# Side-chain changes in a nanobody against a colicin D immunity domain protein

The target is a colicin D immunity protein domain-containing protein from Pasteurellaceae.

Target sequence: MTELLKLAIDFHNKKISVNEFQELYLDKWNGGTKGATQDEQNKEISIYYATECYNPNGIYLHNGEIDEVQLRKEIAEHLRELKLVD

Starting nanobody (the binder), numbered sequentially: QVQLVESGGGLVQAGGSLRLSCAASGINTLQNHYAWYRQDPGKQRALVARISKRDKQWYDDSVKGRFTISRDNAKNTVHLQMNSLKPEDTAVYYCNAGVLFPVWAYWGQGTQVTVSS

All structures and binding outcomes here are computer predictions, not measurements.

## Trial 1: R50K + F101Y + W104Y

The binder's Arg50, in CDR2, rests on target Trp29 and Tyr48 and hydrogen-bonds to the latter. In CDR3, Phe101 grazes target Ile66 and Glu74, while Trp104 lies against target Lys43, His78 and Glu81.

Computed binding goes up, and this variant becomes the parent on which further changes are made. Lys50 keeps the bond to Tyr48, Tyr101 remains peripheral, and Tyr104 trades the Lys43 contact for a hydrogen bond to Glu81. That bond may help, but the three changes share the credit.

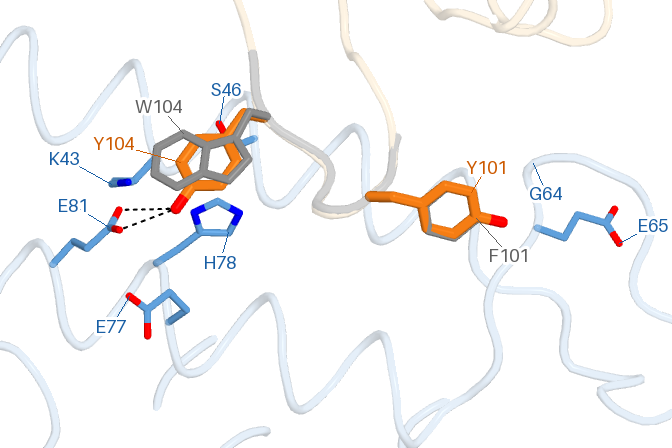
W104Y and F101Y near target Gly64, His78 and Glu81, with old side chains in gray, new ones in orange and target residues in blue. The close-ups each come from a single predicted structure, whose polar contacts are dashed; the discussion ignores those that don't recur across predictions.

## Trial 2: L100M + P102E + V103S

In the binder's CDR3, Leu100 touches target Gly64 and Pro102 touches target Glu74. Val103 nestles against target Tyr49, Ala50 and Glu74, its backbone hydrogen-bonding to Glu74 and His78.

The set is predicted to impair binding, and the parent stays. Met100 adds target Asn63, but Ser103 retains only a hydrogen bond to Glu74. Lost nonpolar packing is a likely cost, and Glu102 may also be repelled by Glu74.

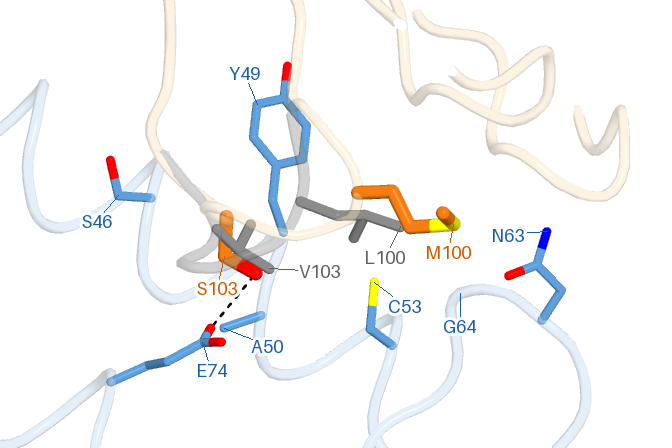
V103S and L100M with target Tyr49, Ala50, Gly64 and Glu74.

## Trial 3: A97M + G98H + L100I + A105P

Binder Ala97 and Gly98 brush target Tyr49, and Leu100 meets target Gly64. Ala105 sits on target Ile45 and Tyr49, with a backbone hydrogen bond to target Ser46.

Computed binding falls sharply, and no reliable pose emerges. Proline lacks an amide hydrogen and could break the bond to Ser46, while the larger residues at 97 and 98 may crowd the loop.

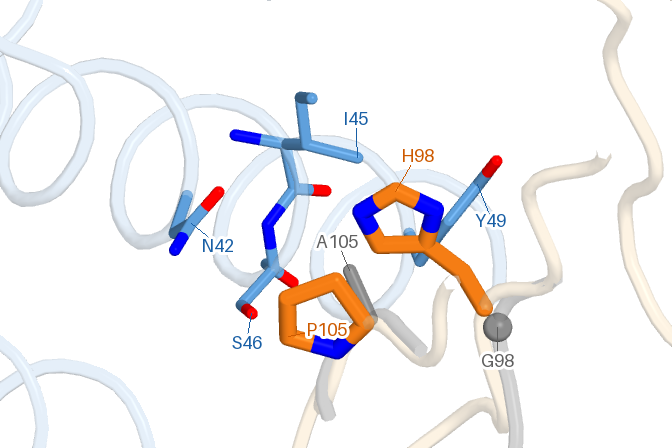
A105P and G98H, overlaid on the parent's pose, beside target Ile45, Ser46 and Tyr49.

## Trial 4: A97S + Y101F + V103I + Y104V

Binder Ala97 and Tyr101 touch the target only lightly. Val103 lies on target Tyr49, Ala50 and Glu74, and Tyr104 contacts target His78 and Glu81.

These changes are expected to enhance affinity and give the new parent. Ile103 keeps valine's contacts and extends to target Cys53 and Ile66, while the restored Phe101 meets target Ile66 and Gln70. Ser97 and Val104 make only faint contact. Fuller nonpolar packing plausibly accounts for the gain, and the bond to Glu81 appears dispensable.

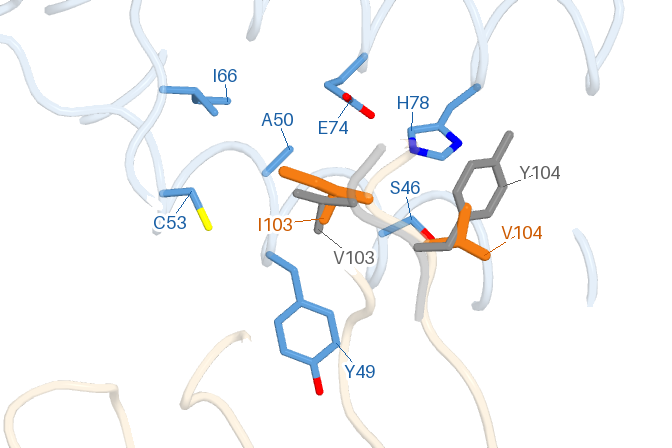
V103I and Y104V among target Tyr49, Ala50, Cys53, Ile66 and His78.

## Trial 5: I103L

The binder's Ile103 fits among target Tyr49, Ala50, Cys53, Ile66 and Glu74. Leucine has the same atoms but branches one carbon farther out.

Predicted binding drops steeply, so isoleucine stays. Leu103 preserves the backbone bonds to target Glu74 and His78 but loses Tyr49 and Cys53. The site evidently selects for shape as well as hydrophobicity: branching next to the backbone, as in valine and isoleucine, seems to direct a carbon toward Tyr49.

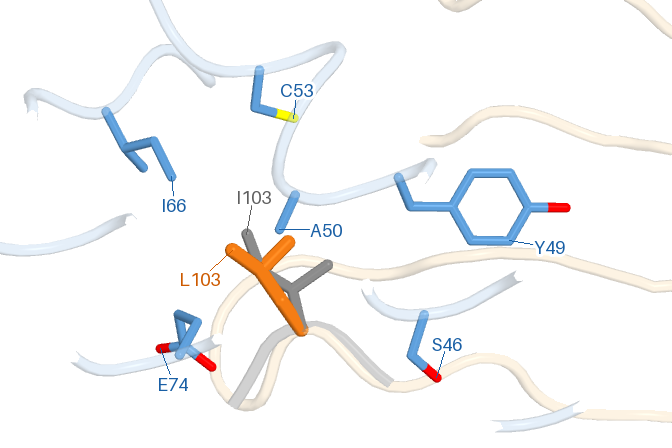
I103L with target Tyr49, Ala50, Cys53, Ile66 and Glu74.

## Trial 6: G98W

Binder Gly98, which has no side chain, skims target Tyr49.

Tryptophan here is expected to reduce affinity greatly and is not kept. It packs against target Tyr49 and Cys53, but binder Leu100 leaves target Gly64, and binder His33 shifts its contacts with target Tyr48 and Glu52. The large ring probably gains its contacts by displacing its neighbors.

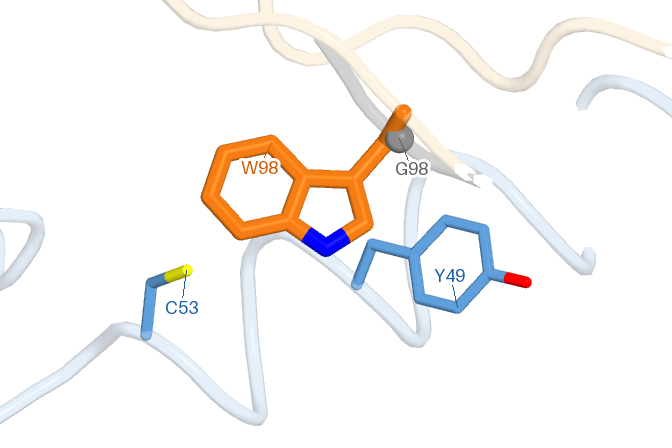
G98W beside target Tyr49 and Cys53.

## Trial 7: S97N + G98P + F101L + V104I

Binder Ser97 and Gly98 border target Tyr49. Phe101 rests on target Ile66 and Gln70, and Val104 grazes target Ser46 and His78.

Computed binding goes down heavily, leaving the parent in place. With no dependable pose, contacts cannot explain the loss. One suspect is the exchange of flexible glycine for rigid proline, which could reshape CDR3.

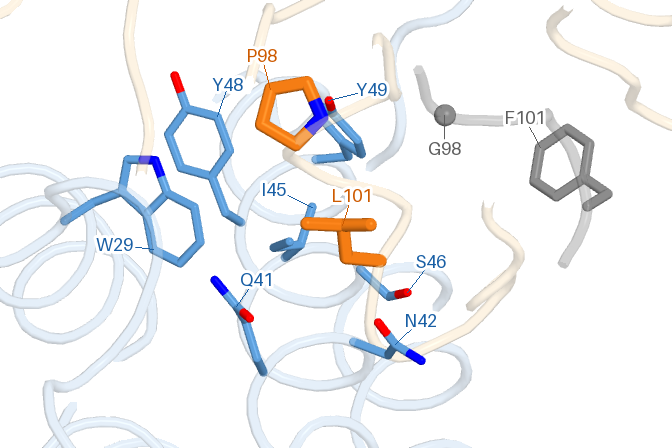
F101L and G98P, superimposed on the parent's pose, with target Trp29, Ile45, Tyr48 and Tyr49.

## Trial 8: H33V + K53Y + N96F + P102N

The binder's His33, in CDR1, lies against target Tyr49 and Glu52, and Lys53, in CDR2, forms a salt bridge with target Glu65. Asn96 hydrogen-bonds to Tyr49, while Pro102 just reaches target Glu74.

The combination is predicted to impair binding severely, and its placement is uncertain. Tyrosine cannot form the salt bridge, and phenylalanine's ring cannot replace asparagine's hydrogen bond, so several losses may add up.

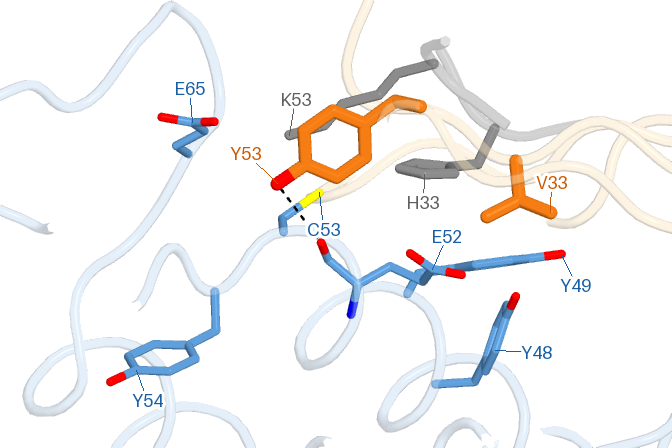
H33V and K53Y near target Tyr49, Glu52 and Glu65.

## Trial 9: S97V

Binder Ser97, near the start of CDR3, has only slight contact with target Tyr49.

Computed binding goes down, and serine is retained. Val97 touches Tyr49 just as lightly. Elsewhere, binder Leu47 and Lys50 gain target Trp29, and binder Phe101 loses target Gln70. These contacts do not clearly explain the result, though a branched residue may alter how the loop sits.

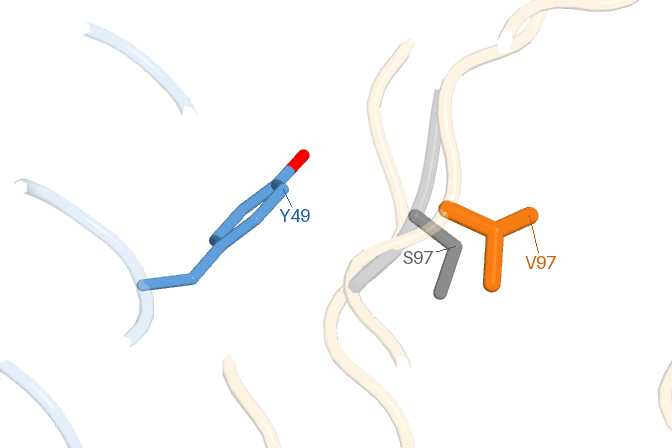
S97V next to target Tyr49.

## Trial 10: K50G + S97N + G98E

Binder Lys50 hydrogen-bonds to target Tyr48, while Ser97 and Gly98 lie at the edge of target Tyr49.

A large loss of affinity is predicted, and the changes are dropped. The nanobody adopts a different pose, in which Glu98 bonds to target Ser46 and leans on Tyr49, while Gly50 and Asn97 have no lasting target contact. Removing the lysine and enlarging the loop residues may together undermine the original fit.

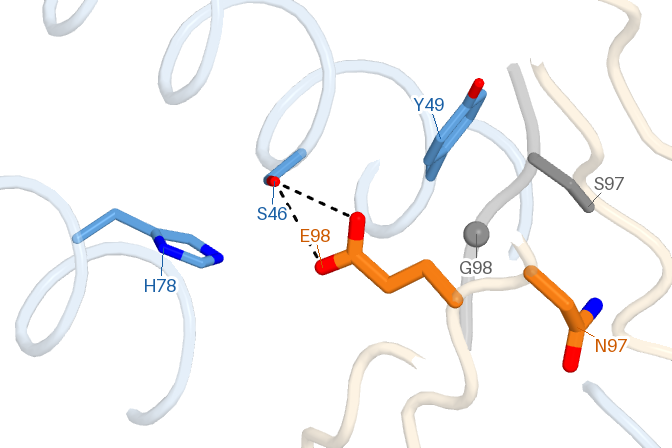
G98E and S97N with target Ser46, Tyr49 and His78.

## Trial 11: V104T

Binder Val104 brushes target Ser46 and His78. Threonine has nearly the same shape, with a hydroxyl in place of a methyl.

Computed binding is essentially unchanged, and the parent keeps valine. Thr104 makes the same faint contacts, suggesting that this marginal site is largely indifferent to polarity.

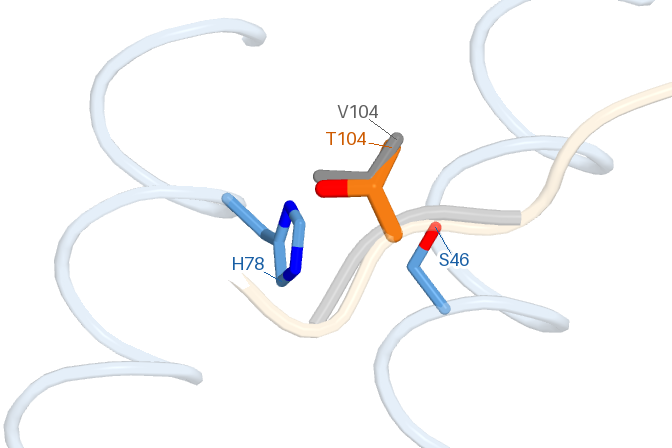
V104T beside target Ser46 and His78.

## Trial 12: N96G + G98T + L100M + F101L

Binder Asn96 hydrogen-bonds to target Tyr49, which Gly98 skims. Leu100 meets target Gly64, and Phe101 covers target Ile66 and Gln70.

The variant is expected to reduce affinity sharply and has no trustworthy pose. Losing the asparagine side chain while putting a branched residue at 98 may disturb the loop around Tyr49, though no change is isolated.

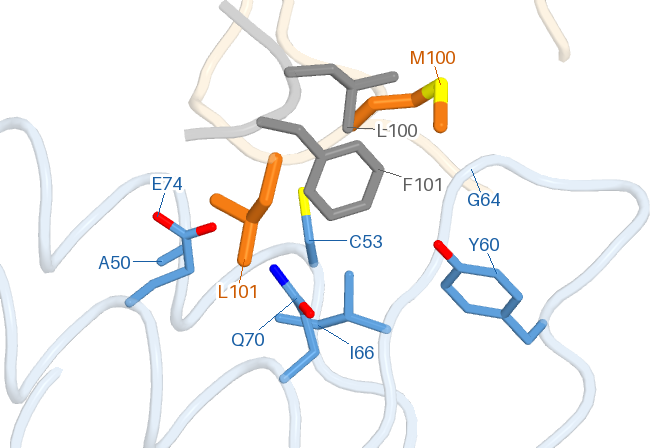
F101L and L100M near target Gly64, Ile66 and Gln70.

## Trial 13: G98D + L100F + P102E + I103Y

Binder Gly98, Leu100 and Pro102 lie by target Tyr49, Gly64 and Glu74, respectively. Ile103 occupies the site between target Tyr49 and Ile66.

Computed binding plunges, with no well-defined complex. Tyrosine is probably too large for a site sensitive even to leucine, and the new carboxylates approach a surface that already carries target Glu52, Glu65 and Glu74.

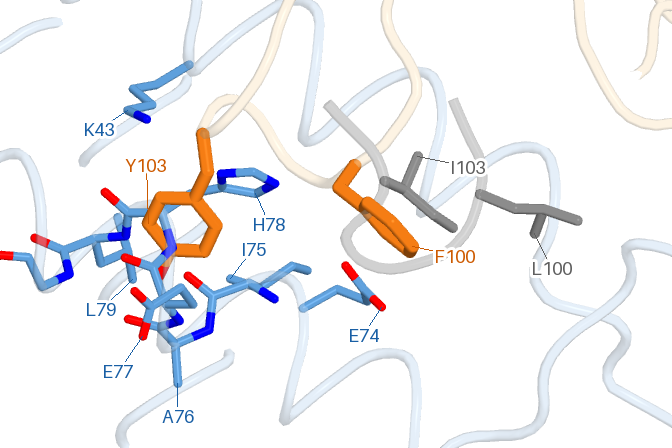
I103Y and L100F, laid onto the parent's pose, with target Glu74, Glu77 and His78.

## Trial 14: N96I + G98N + L100M + F101N

Binder Asn96 bonds to target Tyr49, with Gly98 alongside. Leu100 touches target Gly64, and Phe101 lies on target Ile66 and Gln70.

Predicted binding declines, and the parent stands. Ile96 exchanges the hydrogen bond for packing on target Ile45, Asn98 presses on Tyr49, and Met100 keeps Gly64. Asn101 makes no persistent contact. The added packing apparently fails to repay the lost bond and aromatic contact.

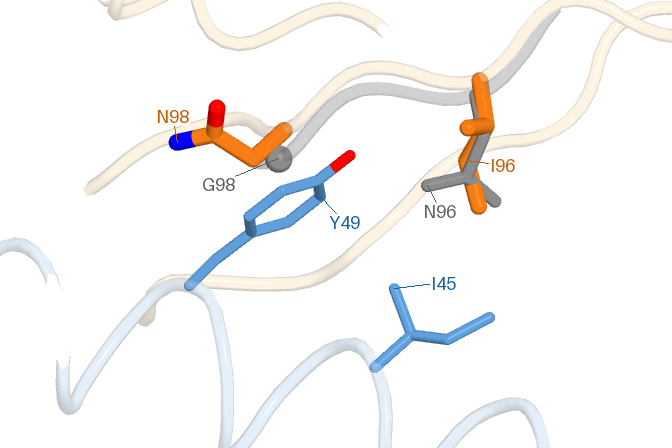
N96I and G98N against target Ile45 and Tyr49.

## Trial 15: Q31S

The binder's Gln31, in CDR1, lightly touches target Cys53 and Gly64.

Serine is predicted to improve binding, and this variant becomes the parent. Ser31 has no stable target contact, and binder Phe101 loses target Gln70, so the contacts do not explain the gain. Shortening a flexible side chain that contributes little may ease the fit at the rim.

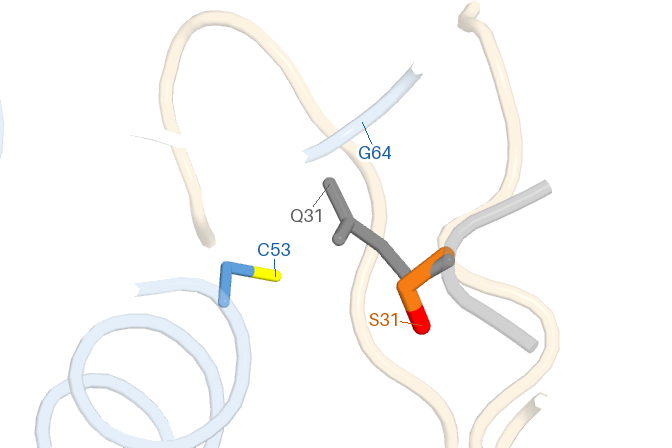
Q31S near target Cys53 and Gly64.

## Trial 16: V104P

Binder Val104 makes glancing contact with target Ser46 and His78, and lies between the closely packed Ile103 and Ala105.

Computed binding goes down steeply, so valine remains. Pro104 still grazes Ser46, but binder Ile103 loses its packing on target Tyr49, Asn96 loses a backbone bond to that tyrosine, and Tyr37 leaves target Ile45. Since threonine is tolerated, proline's constraint on the backbone is the likely cause.

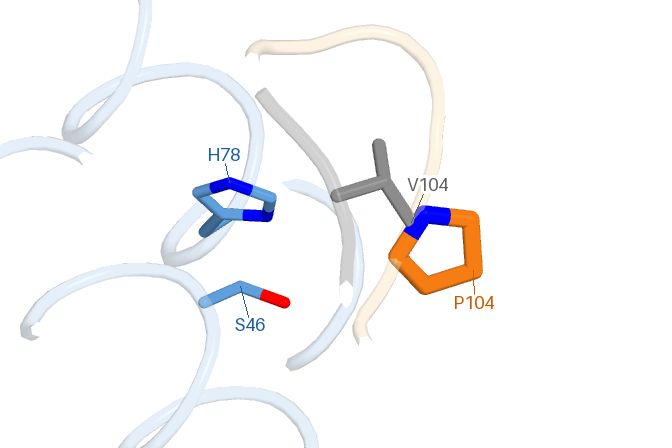
V104P with target Ser46 and His78.

## Trial 17: N96M + S97Y + V104L

Binder Asn96 holds target Tyr49 through side-chain and backbone hydrogen bonds. Ser97 brushes the same residue, and Val104 grazes target Ser46 and His78.

The trio is predicted to impair binding greatly, and no convincing pose is found. Methionine removes the polar amide, and tyrosine adds bulk where even valine is unfavorable, so either could contribute.

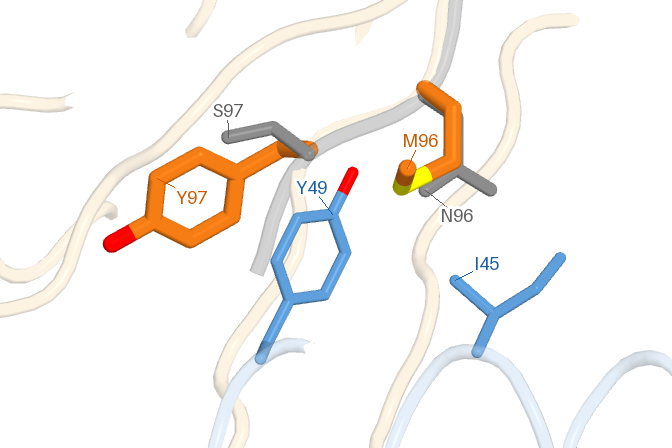
N96M and S97Y, overlaid on the parent's pose, by target Ile45 and Tyr49.

## Trial 18: P102R + I103K + V104L + A105F

Binder Pro102 and Val104 are peripheral. Ile103 fills the site bounded by target Tyr49, Ala50, Cys53, Ile66 and Glu74, and Ala105 sits on target Ile45 and Tyr49.

Expected affinity falls drastically, the pose is unresolved, and the parent is kept. Although Glu74 might attract a positive residue, lysine would put a charge into largely nonpolar surroundings. Phenylalanine probably overfills the space at 105.

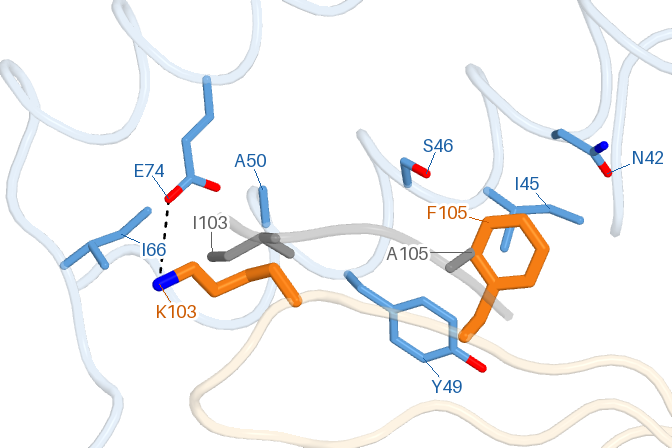
I103K and A105F among target Ile45, Tyr49, Ala50, Ile66 and Glu74.

## The resulting design

The best design is the one from trial 15, carrying Q31S + R50K + A97S + V103I + W104V relative to the start. Its computed binding is far better, and its interface is predicted with confidence.

Final sequence: QVQLVESGGGLVQAGGSLRLSCAASGINTLSNHYAWYRQDPGKQRALVAKISKRDKQWYDDSVKGRFTISRDNAKNTVHLQMNSLKPEDTAVYYCNSGVLFPIVAYWGQGTQVTVSS

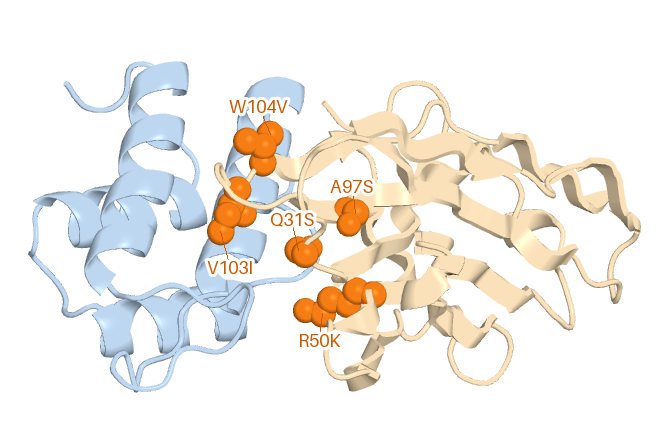
The whole complex, with the target in pale blue, the binder in pale orange and side chains that differ from the start as orange spheres.

## What this target wants from a binder

The predictions favor a binder that surrounds target Tyr49 with polar His33, hydrogen-bonding Asn96, small Ala105 and nonpolar Ile103. Position 103 best suits isoleucine, which also reaches target Ala50, Cys53 and Ile66. Backbone bonds from binder 103 and 105 to target Glu74, His78 and Ser46 secure the loop, and Leu100 covers target Gly64.

In CDR2, the favored design has Lys50 bonding to target Tyr48 and Arg54 pairing with target Glu65. Framework residues Tyr37, Gln44, Arg45, Leu47 and Trp107 engage the target from Asn30 to Ile45, but are never varied here.

The predictions also favor small residues at binder positions 31 and 97, glycine at 98, and valine or threonine at 104. They argue against leucine at 103, proline at 104, valine at 97 and tryptophan at 98. Evidence from combined changes further discourages removing Asn96, enlarging Ala105 or making 103 polar. Added contacts appear useful only when the fit around target Tyr49 is preserved.